# Shaping a minibinder for SoxY

The target was SoxY, a sulfur oxidation protein from Pseudomonadota. The site was a pair of exposed strands and their neighboring loops.

Target sequence: MAATQPALPELIARLTDGAVPVRGRITLEIPALVENGNSVDTRIVVECPMTEADHVRWIHLIAEKNPFPDMARFHLGPRSGRAEVATTLRLATSQKVTAVAALSTGSYLMSDADVVVTLSACIDGG

The 66-residue starting binder: RNLPPPLGLIKLTMPKKQPPQTFSIPDGNGKMIRFRADPKKKRLEVLSDDPYYTEEDLKKLFEVIN

Here is the predicted structure of the unmutated complex.
Amino acid sequence: MAATQPALPELIARLTDGAVPVRGRITLEIPALVENGNSVDTRIVVECPMTEADHVRWIHLIAEKNPFPDMARFHLGPRSGRAEVATTLRLATSQKVTAVAALSTGSYLMSDADVVVTLSACIDGG
Amino acid sequence: RNLPPPLGLIKLTMPKKQPPQTFSIPDGNGKMIRFRADPKKKRLEVLSDDPYYTEEDLKKLFEVIN
Repeated sequence: MAATQPALPELIARLTDGAVPVRGRITLEIPALVENGNSVDTRIVVECPMTEADHVRWIHLIAEKNPFPDMARFHLGPRSGRAEVATTLRLATSQKVTAVAALSTGSYLMSDADVVVTLSACIDGG
Repeated sequence: RNLPPPLGLIKLTMPKKQPPQTFSIPDGNGKMIRFRADPKKKRLEVLSDDPYYTEEDLKKLFEVIN
């Protein structure tokens, strides 16, 4: 039988301990169409003052159809100065890419984008 | 020279099974640091010069989990 990956809502709920993230204040910049899934330019920006009282604690990037959907956790704090991170994602196939951010205020933010990939990424180390 | 920001400003955690990826993160002083992280090999390669962080500093910000 084919292996079953957890659904995206379950992945998000695990990150947020069941809290429902809201849209807005987080921008996910990623091309809607790429030929090469091995290096997809991705940028995440959160609107946040980055003070002790109000800052981003972490950002997660999820590629739900990759073999390992939770790509990485970026840890930030008030002294990061800017709530901006970027990466070159490897996408196994066309899929929705989701960014989730945790705020020091206890709220969570999310944004997503559908990406069409015409040439699959090489995920297993190559 | 200016004192560098504390190492705890930015940290990256990656699952061990993720492939190598290139990252860009803020240095806390208006610039971005670029690096390639390989979680299987627990290696980090700095791809940009940063006046506030050495390669040794950046290696401490990279954590690999199972």

Binder residues Lys11 and Thr13 made backbone hydrogen bonds to one target strand, Met71 to His75, while Thr22 and Ser24 paired with the other, Glu84 to Thr88. Every structure and outcome here was computed, and none was measured. Each round made one or more swaps in the parent, the best design up to that point.

## M14Y and T22I

Given M14Y and T22I, the model expected diminished binding. Binder position 14 only grazed the target with either side chain. Ile22 kept the strand's backbone hydrogen bonds but lost threonine's packing against target Thr88, and the binder's Pro6 and Gln21 also lost contacts. Neither swap could be blamed individually.

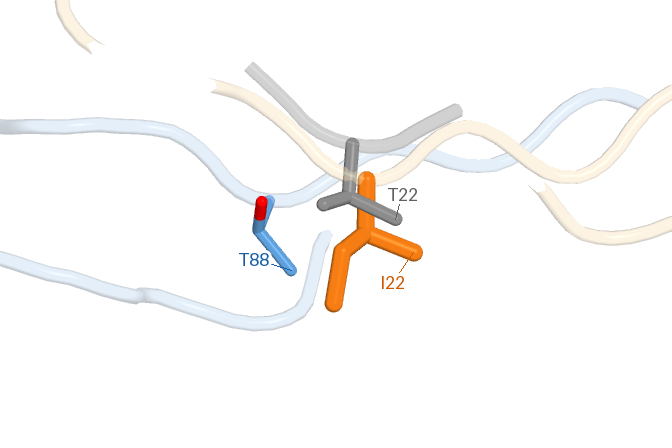
T22I beside target Thr88, with the old side chain gray, the new one orange and target residues blue. These views use one predicted model apiece and draw its polar contacts as dashes; the discussion ignores those that don't recur across predictions.

## P19F

With P19F, predicted affinity fell. The binder's loop proline had rested against target Arg90, whereas phenylalanine reached it through a backbone hydrogen bond. The pose shifted, gaining contacts at target Arg82 and Glu84 but losing some at Phe68, Asp70 and His75. Proline's rigid ring may have held the loop in shape.

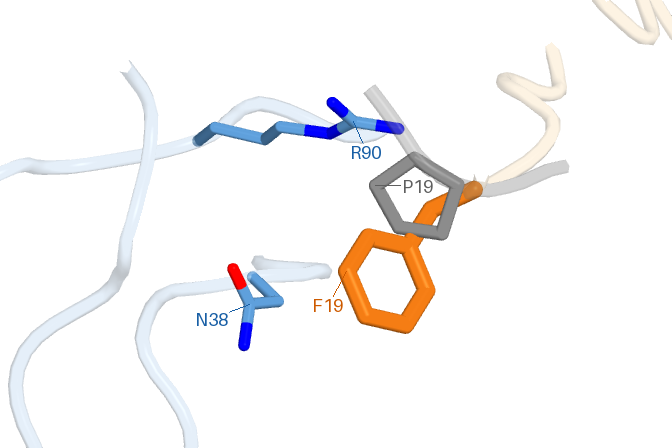
P19F near target Asn38 and Arg90, with the old binder laid onto the new pose.

## P6I

Owing to P6I, the modelled complex weakened. Binder Pro6 had leaned on target Arg79, but isoleucine found no steady partner. Despite gains elsewhere, binder Gln18 lost its hydrogen bond to target Phe68, suggesting that the effect spread beyond this loop.

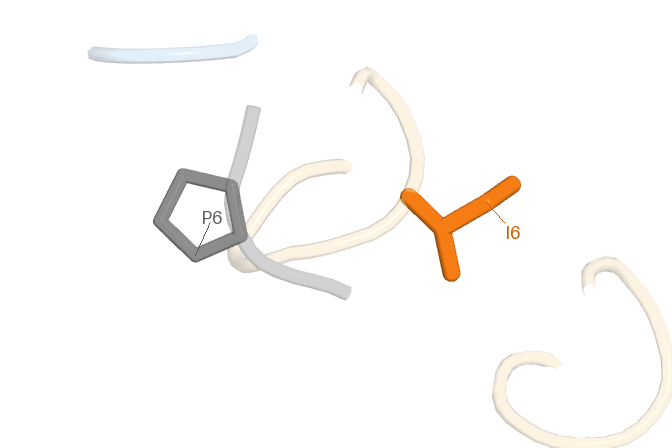
P6I, with the old binder laid onto the new pose and no target residue close enough to draw.

## Q18R and F23T

The Q18R and F23T variant looked like a far worse binder than the parent, with no reliable predicted placement. Gln18 had hydrogen-bonded to the target backbone at Phe68 and Asp70, and Phe23 had covered target Ala72, Phe74 and Thr87. Losing either the compact amide or the broad ring could have been responsible.

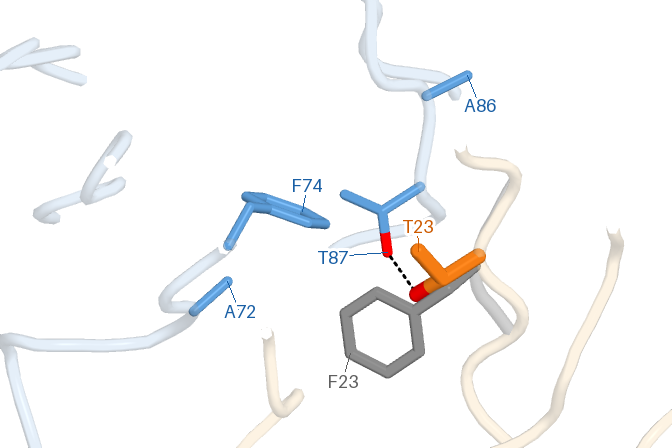
F23T with target Ala72, Phe74, Ala86 and Thr87.

## I10Y, M14F and S24M

In a word, the prediction for I10Y, M14F and S24M was worse. In the binder, Tyr10 reached target Leu76, Met24 added packing against target Ala86 while keeping its backbone pairing, and Phe14 remained peripheral. These added contacts did not explain the decline.

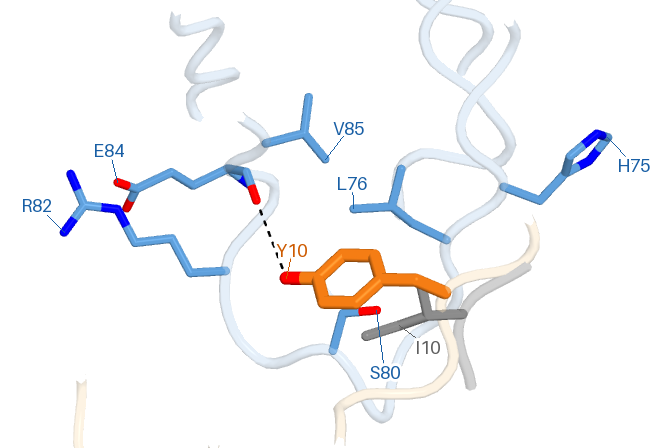
I10Y among target His75, Leu76, Ser80 and Val85.

## K40E

K40E lowered the predicted affinity. Binder Lys40 had just brushed target Asp124, and glutamate made no lasting contact. Reversing the charge near an aspartate may have been unfavorable, though binder Gln18 also lost both hydrogen bonds to the target backbone.

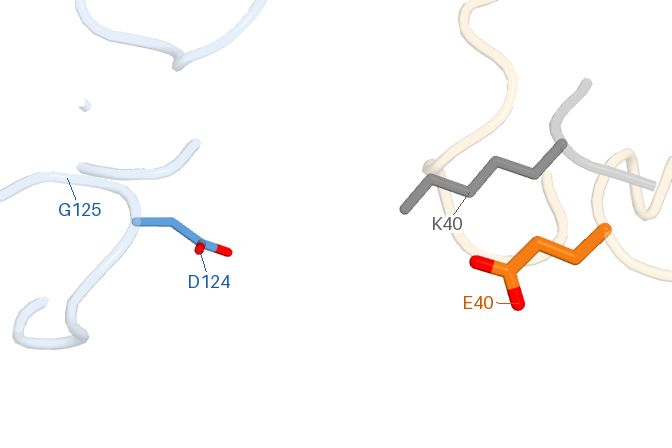
K40E near target Asp124 and Gly125.

## L12A, T22Q and F23Y

Given L12A, T22Q and F23Y, expected binding was greatly diminished. The binder's Ala12 still touched target Phe74, but with much less side chain than leucine. Gln22 lost the packing against target Thr88, Tyr23 lost target Ala72, and Gln18's hydrogen bonds disappeared. Poorer nonpolar coverage around Phe74 was one plausible cause.

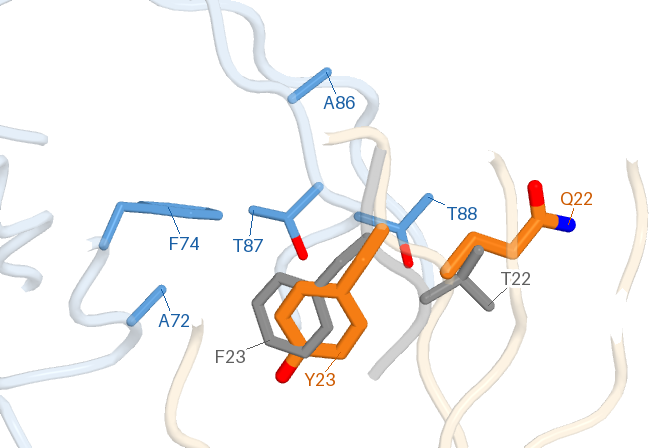
T22Q and F23Y with target Ala72, Phe74, Thr87 and Thr88.

## I10F, I25V and G30A

With I10F, I25V and G30A, predicted affinity rose. The binder's Phe10 lightly touched target His75 and Leu76, Val25 kept isoleucine's contact with target Phe74, and Ala30 gave up a faint contact with target Arg82. Binder Leu7 and Pro26 newly engaged target Arg79 and Ser80, while Pro6, Gln21 and Thr22 each lost a contact. No single swap could take the credit, and all three entered the new parent.

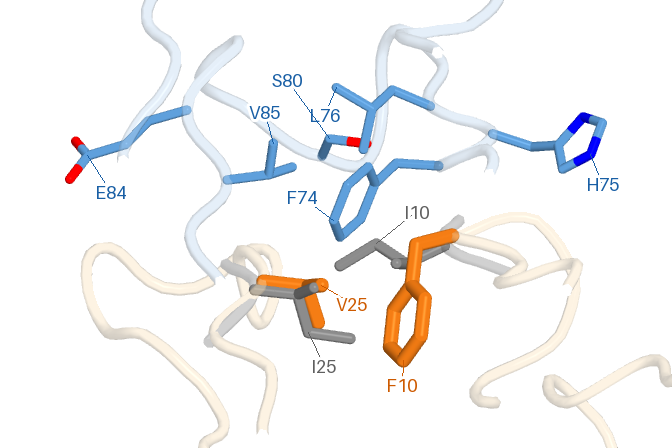
I25V and I10F with target Phe74, His75, Leu76 and Val85.

## F10L and S24R

Owing to F10L and S24R, the modelled complex weakened sharply and had no dependable pose. Leucine removed the binder's ring near target Leu76. Arginine put a long, charged side chain where Ser24 had paired with and nestled against target Ala86, possibly crowding the strands, though the two effects could not be separated.

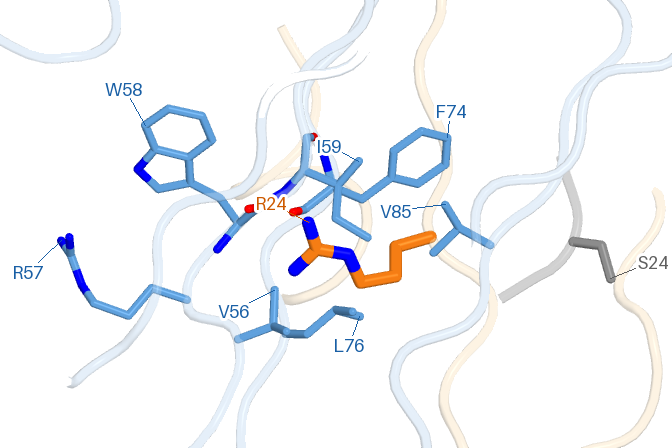
S24R near target Trp58, Phe74, Leu76 and Val85, with the variant laid onto the earlier design's pose.

## L12M

In the prediction, the L12M variant looked like a much poorer binder than the parent. Methionine still met target Phe74, and binder Thr22 regained its packing against target Thr88, but binder Thr13 lost its hydrogen bond to target His75. Since this swap stood alone, it suggested that leucine's particular branched shape mattered beyond simply being nonpolar.

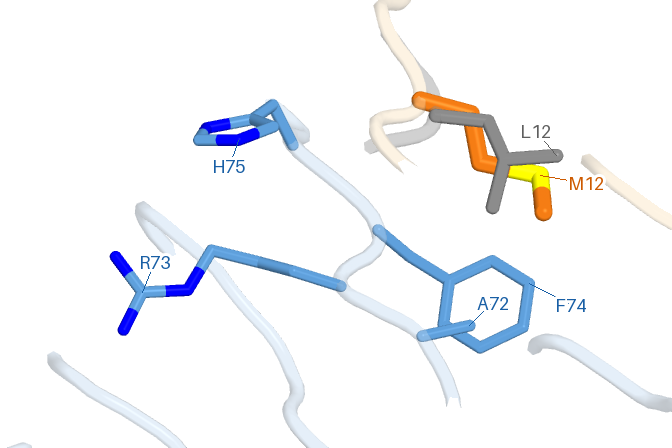
L12M with target Ala72, Arg73, Phe74 and His75.

## K11R

The predicted effect of K11R was, in a word, neutral. Both long, positive binder side chains lay against target His75 and kept the same backbone pairing, which probably made them interchangeable. The parent retained lysine.

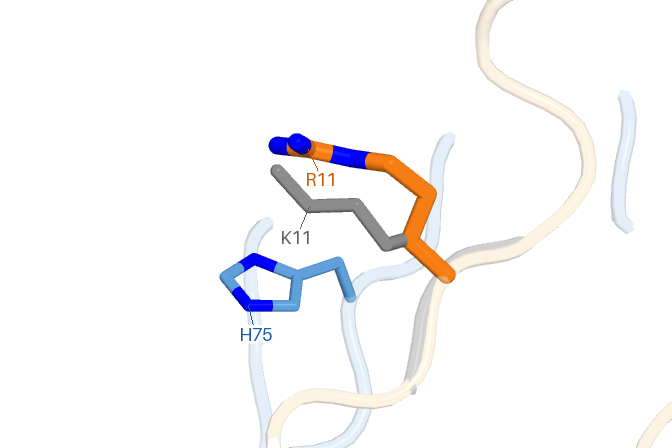
K11R beside target His75.

## L12H and K17F

L12H and K17F lowered predicted affinity steeply, leaving the binder's position uncertain. Histidine put a polar ring where Leu12 had met target Phe74, and phenylalanine replaced the flexible lysine that had lain against target Phe68. The sensitivity to L12M made position 12 a suspect, without clearing position 17.

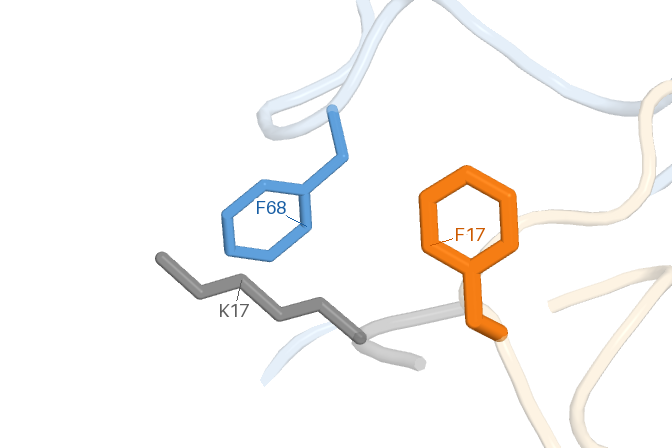
K17F beside target Phe68, with the variant laid onto the earlier design's pose.

## P5E and G28S

Given P5E and G28S, the model expected improved binding. Binder Pro5 had offered target Arg79 a backbone hydrogen bond, whereas glutamate formed a salt bridge with it. Ser28, like glycine, only skimmed that target loop. Binder Met14 and Asp27 gained contacts with target Ala72 and Gly81, and Gln21 recovered its hydrogen bond to target Thr87, while Leu7, Val25 and Pro26 lost contacts. Charge pairing was an appealing explanation but was not isolated. Both swaps were carried forward.

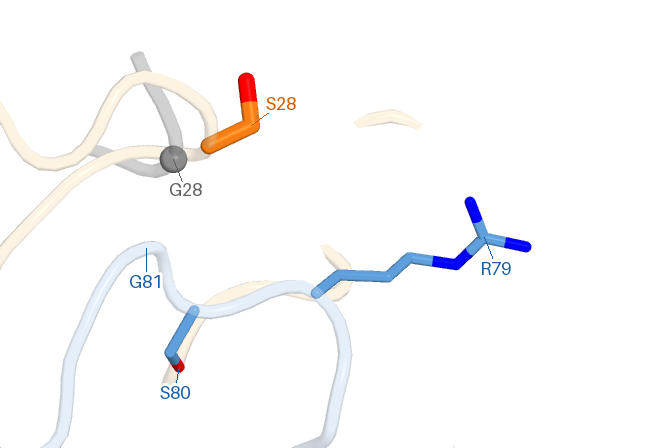
G28S near target Arg79, Ser80 and Gly81.

## R1K, L12V and F23Y

With R1K, L12V and F23Y, predicted affinity fell a long way. Binder position 1 stayed clear of the target, Val12 still touched target Phe74, and Tyr23 kept target Phe74 and Thr87. Binder Leu9 lost a hydrogen bond to target Ser80, but other contacts appeared, so the contacts explained little. Valine's shorter reach or tyrosine's hydroxyl may have spoiled the fit.

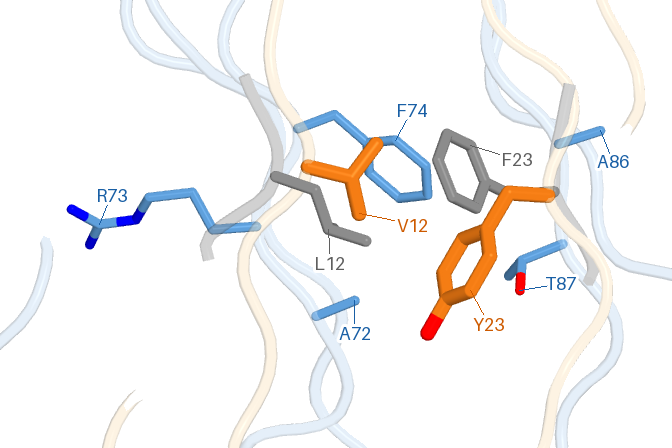
F23Y and L12V around target Ala72, Phe74 and Thr87.

## M14I, Q18Y and S28G

Owing to M14I, Q18Y and S28G, the modelled complex weakened greatly. The binder's Ile14 kept target Ala72, and the restored Gly28 stayed marginal. Tyr18 gained a hydrogen bond to target Asn66 and packing against Phe68, but lost glutamine's bond to the Asp70 backbone. Binder Thr13 also lost its hydrogen bond to target His75, as it had with L12M. The new contacts apparently did not make up for the losses.

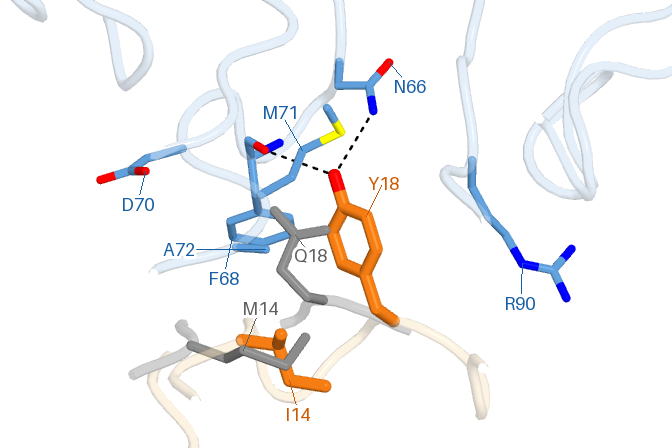
Q18Y and M14I with target Asn66, Phe68, Asp70, Met71 and Ala72.

## Q21M

The Q21M variant looked like a better binder than the parent in the prediction. Binder Gln21 had hydrogen-bonded to target Thr87, whereas methionine settled against target Ala72 and Phe74. Binder Asp27 and Ala30 lost contacts with target Gly81, so the gain probably came from a flexible, nonpolar side chain covering more of that hydrophobic patch. The swap was kept.

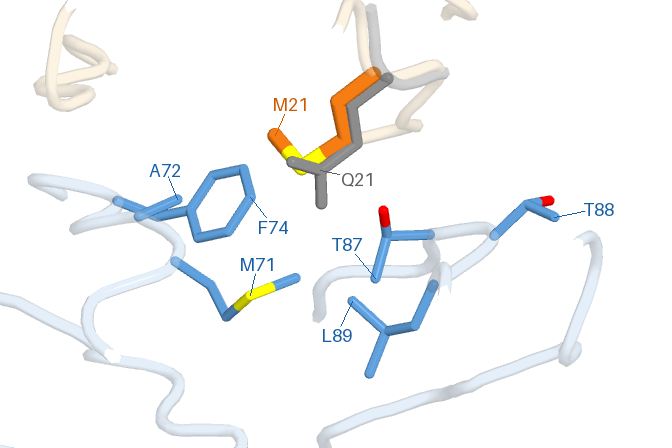
Q21M with target Ala72, Phe74, Thr87 and Thr88.

## What SoxY wants from a binder

The best design carried P5E, I10F, Q21M, I25V, G28S and G30A. It had a confidently modelled interface and was predicted to bind far better than the start.

Final sequence: RNLPEPLGLFKLTMPKKQPPMTFSVPDSNAKMIRFRADPKKKRLEVLSDDPYYTEEDLKKLFEVIN

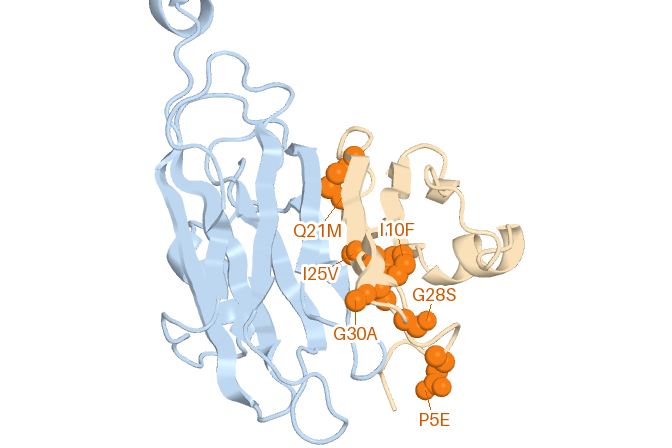
The final complex, with the target pale blue, the binder pale orange and side chains changed from the start as orange spheres.

The predictions favored backbone pairing along both target strands, through binder positions 11, 13, 22 and 24, with nonpolar cover over target Ala72 and Phe74. Single swaps supported leucine at binder position 12, methionine at 21 and proline at 19, with lysine or arginine acceptable at 11.

Evidence from combined swaps was less certain. It favored binder Phe23 in the same patch, Gln18 for bonding to the target backbone at Phe68 and Asp70, a small residue at 24, and perhaps an acidic residue near target Arg79.

The predictions argued against replacing binder Leu12, even conservatively, against isoleucine at 6 or glutamate at 40, and against assuming that a larger side chain with extra contacts would fit better.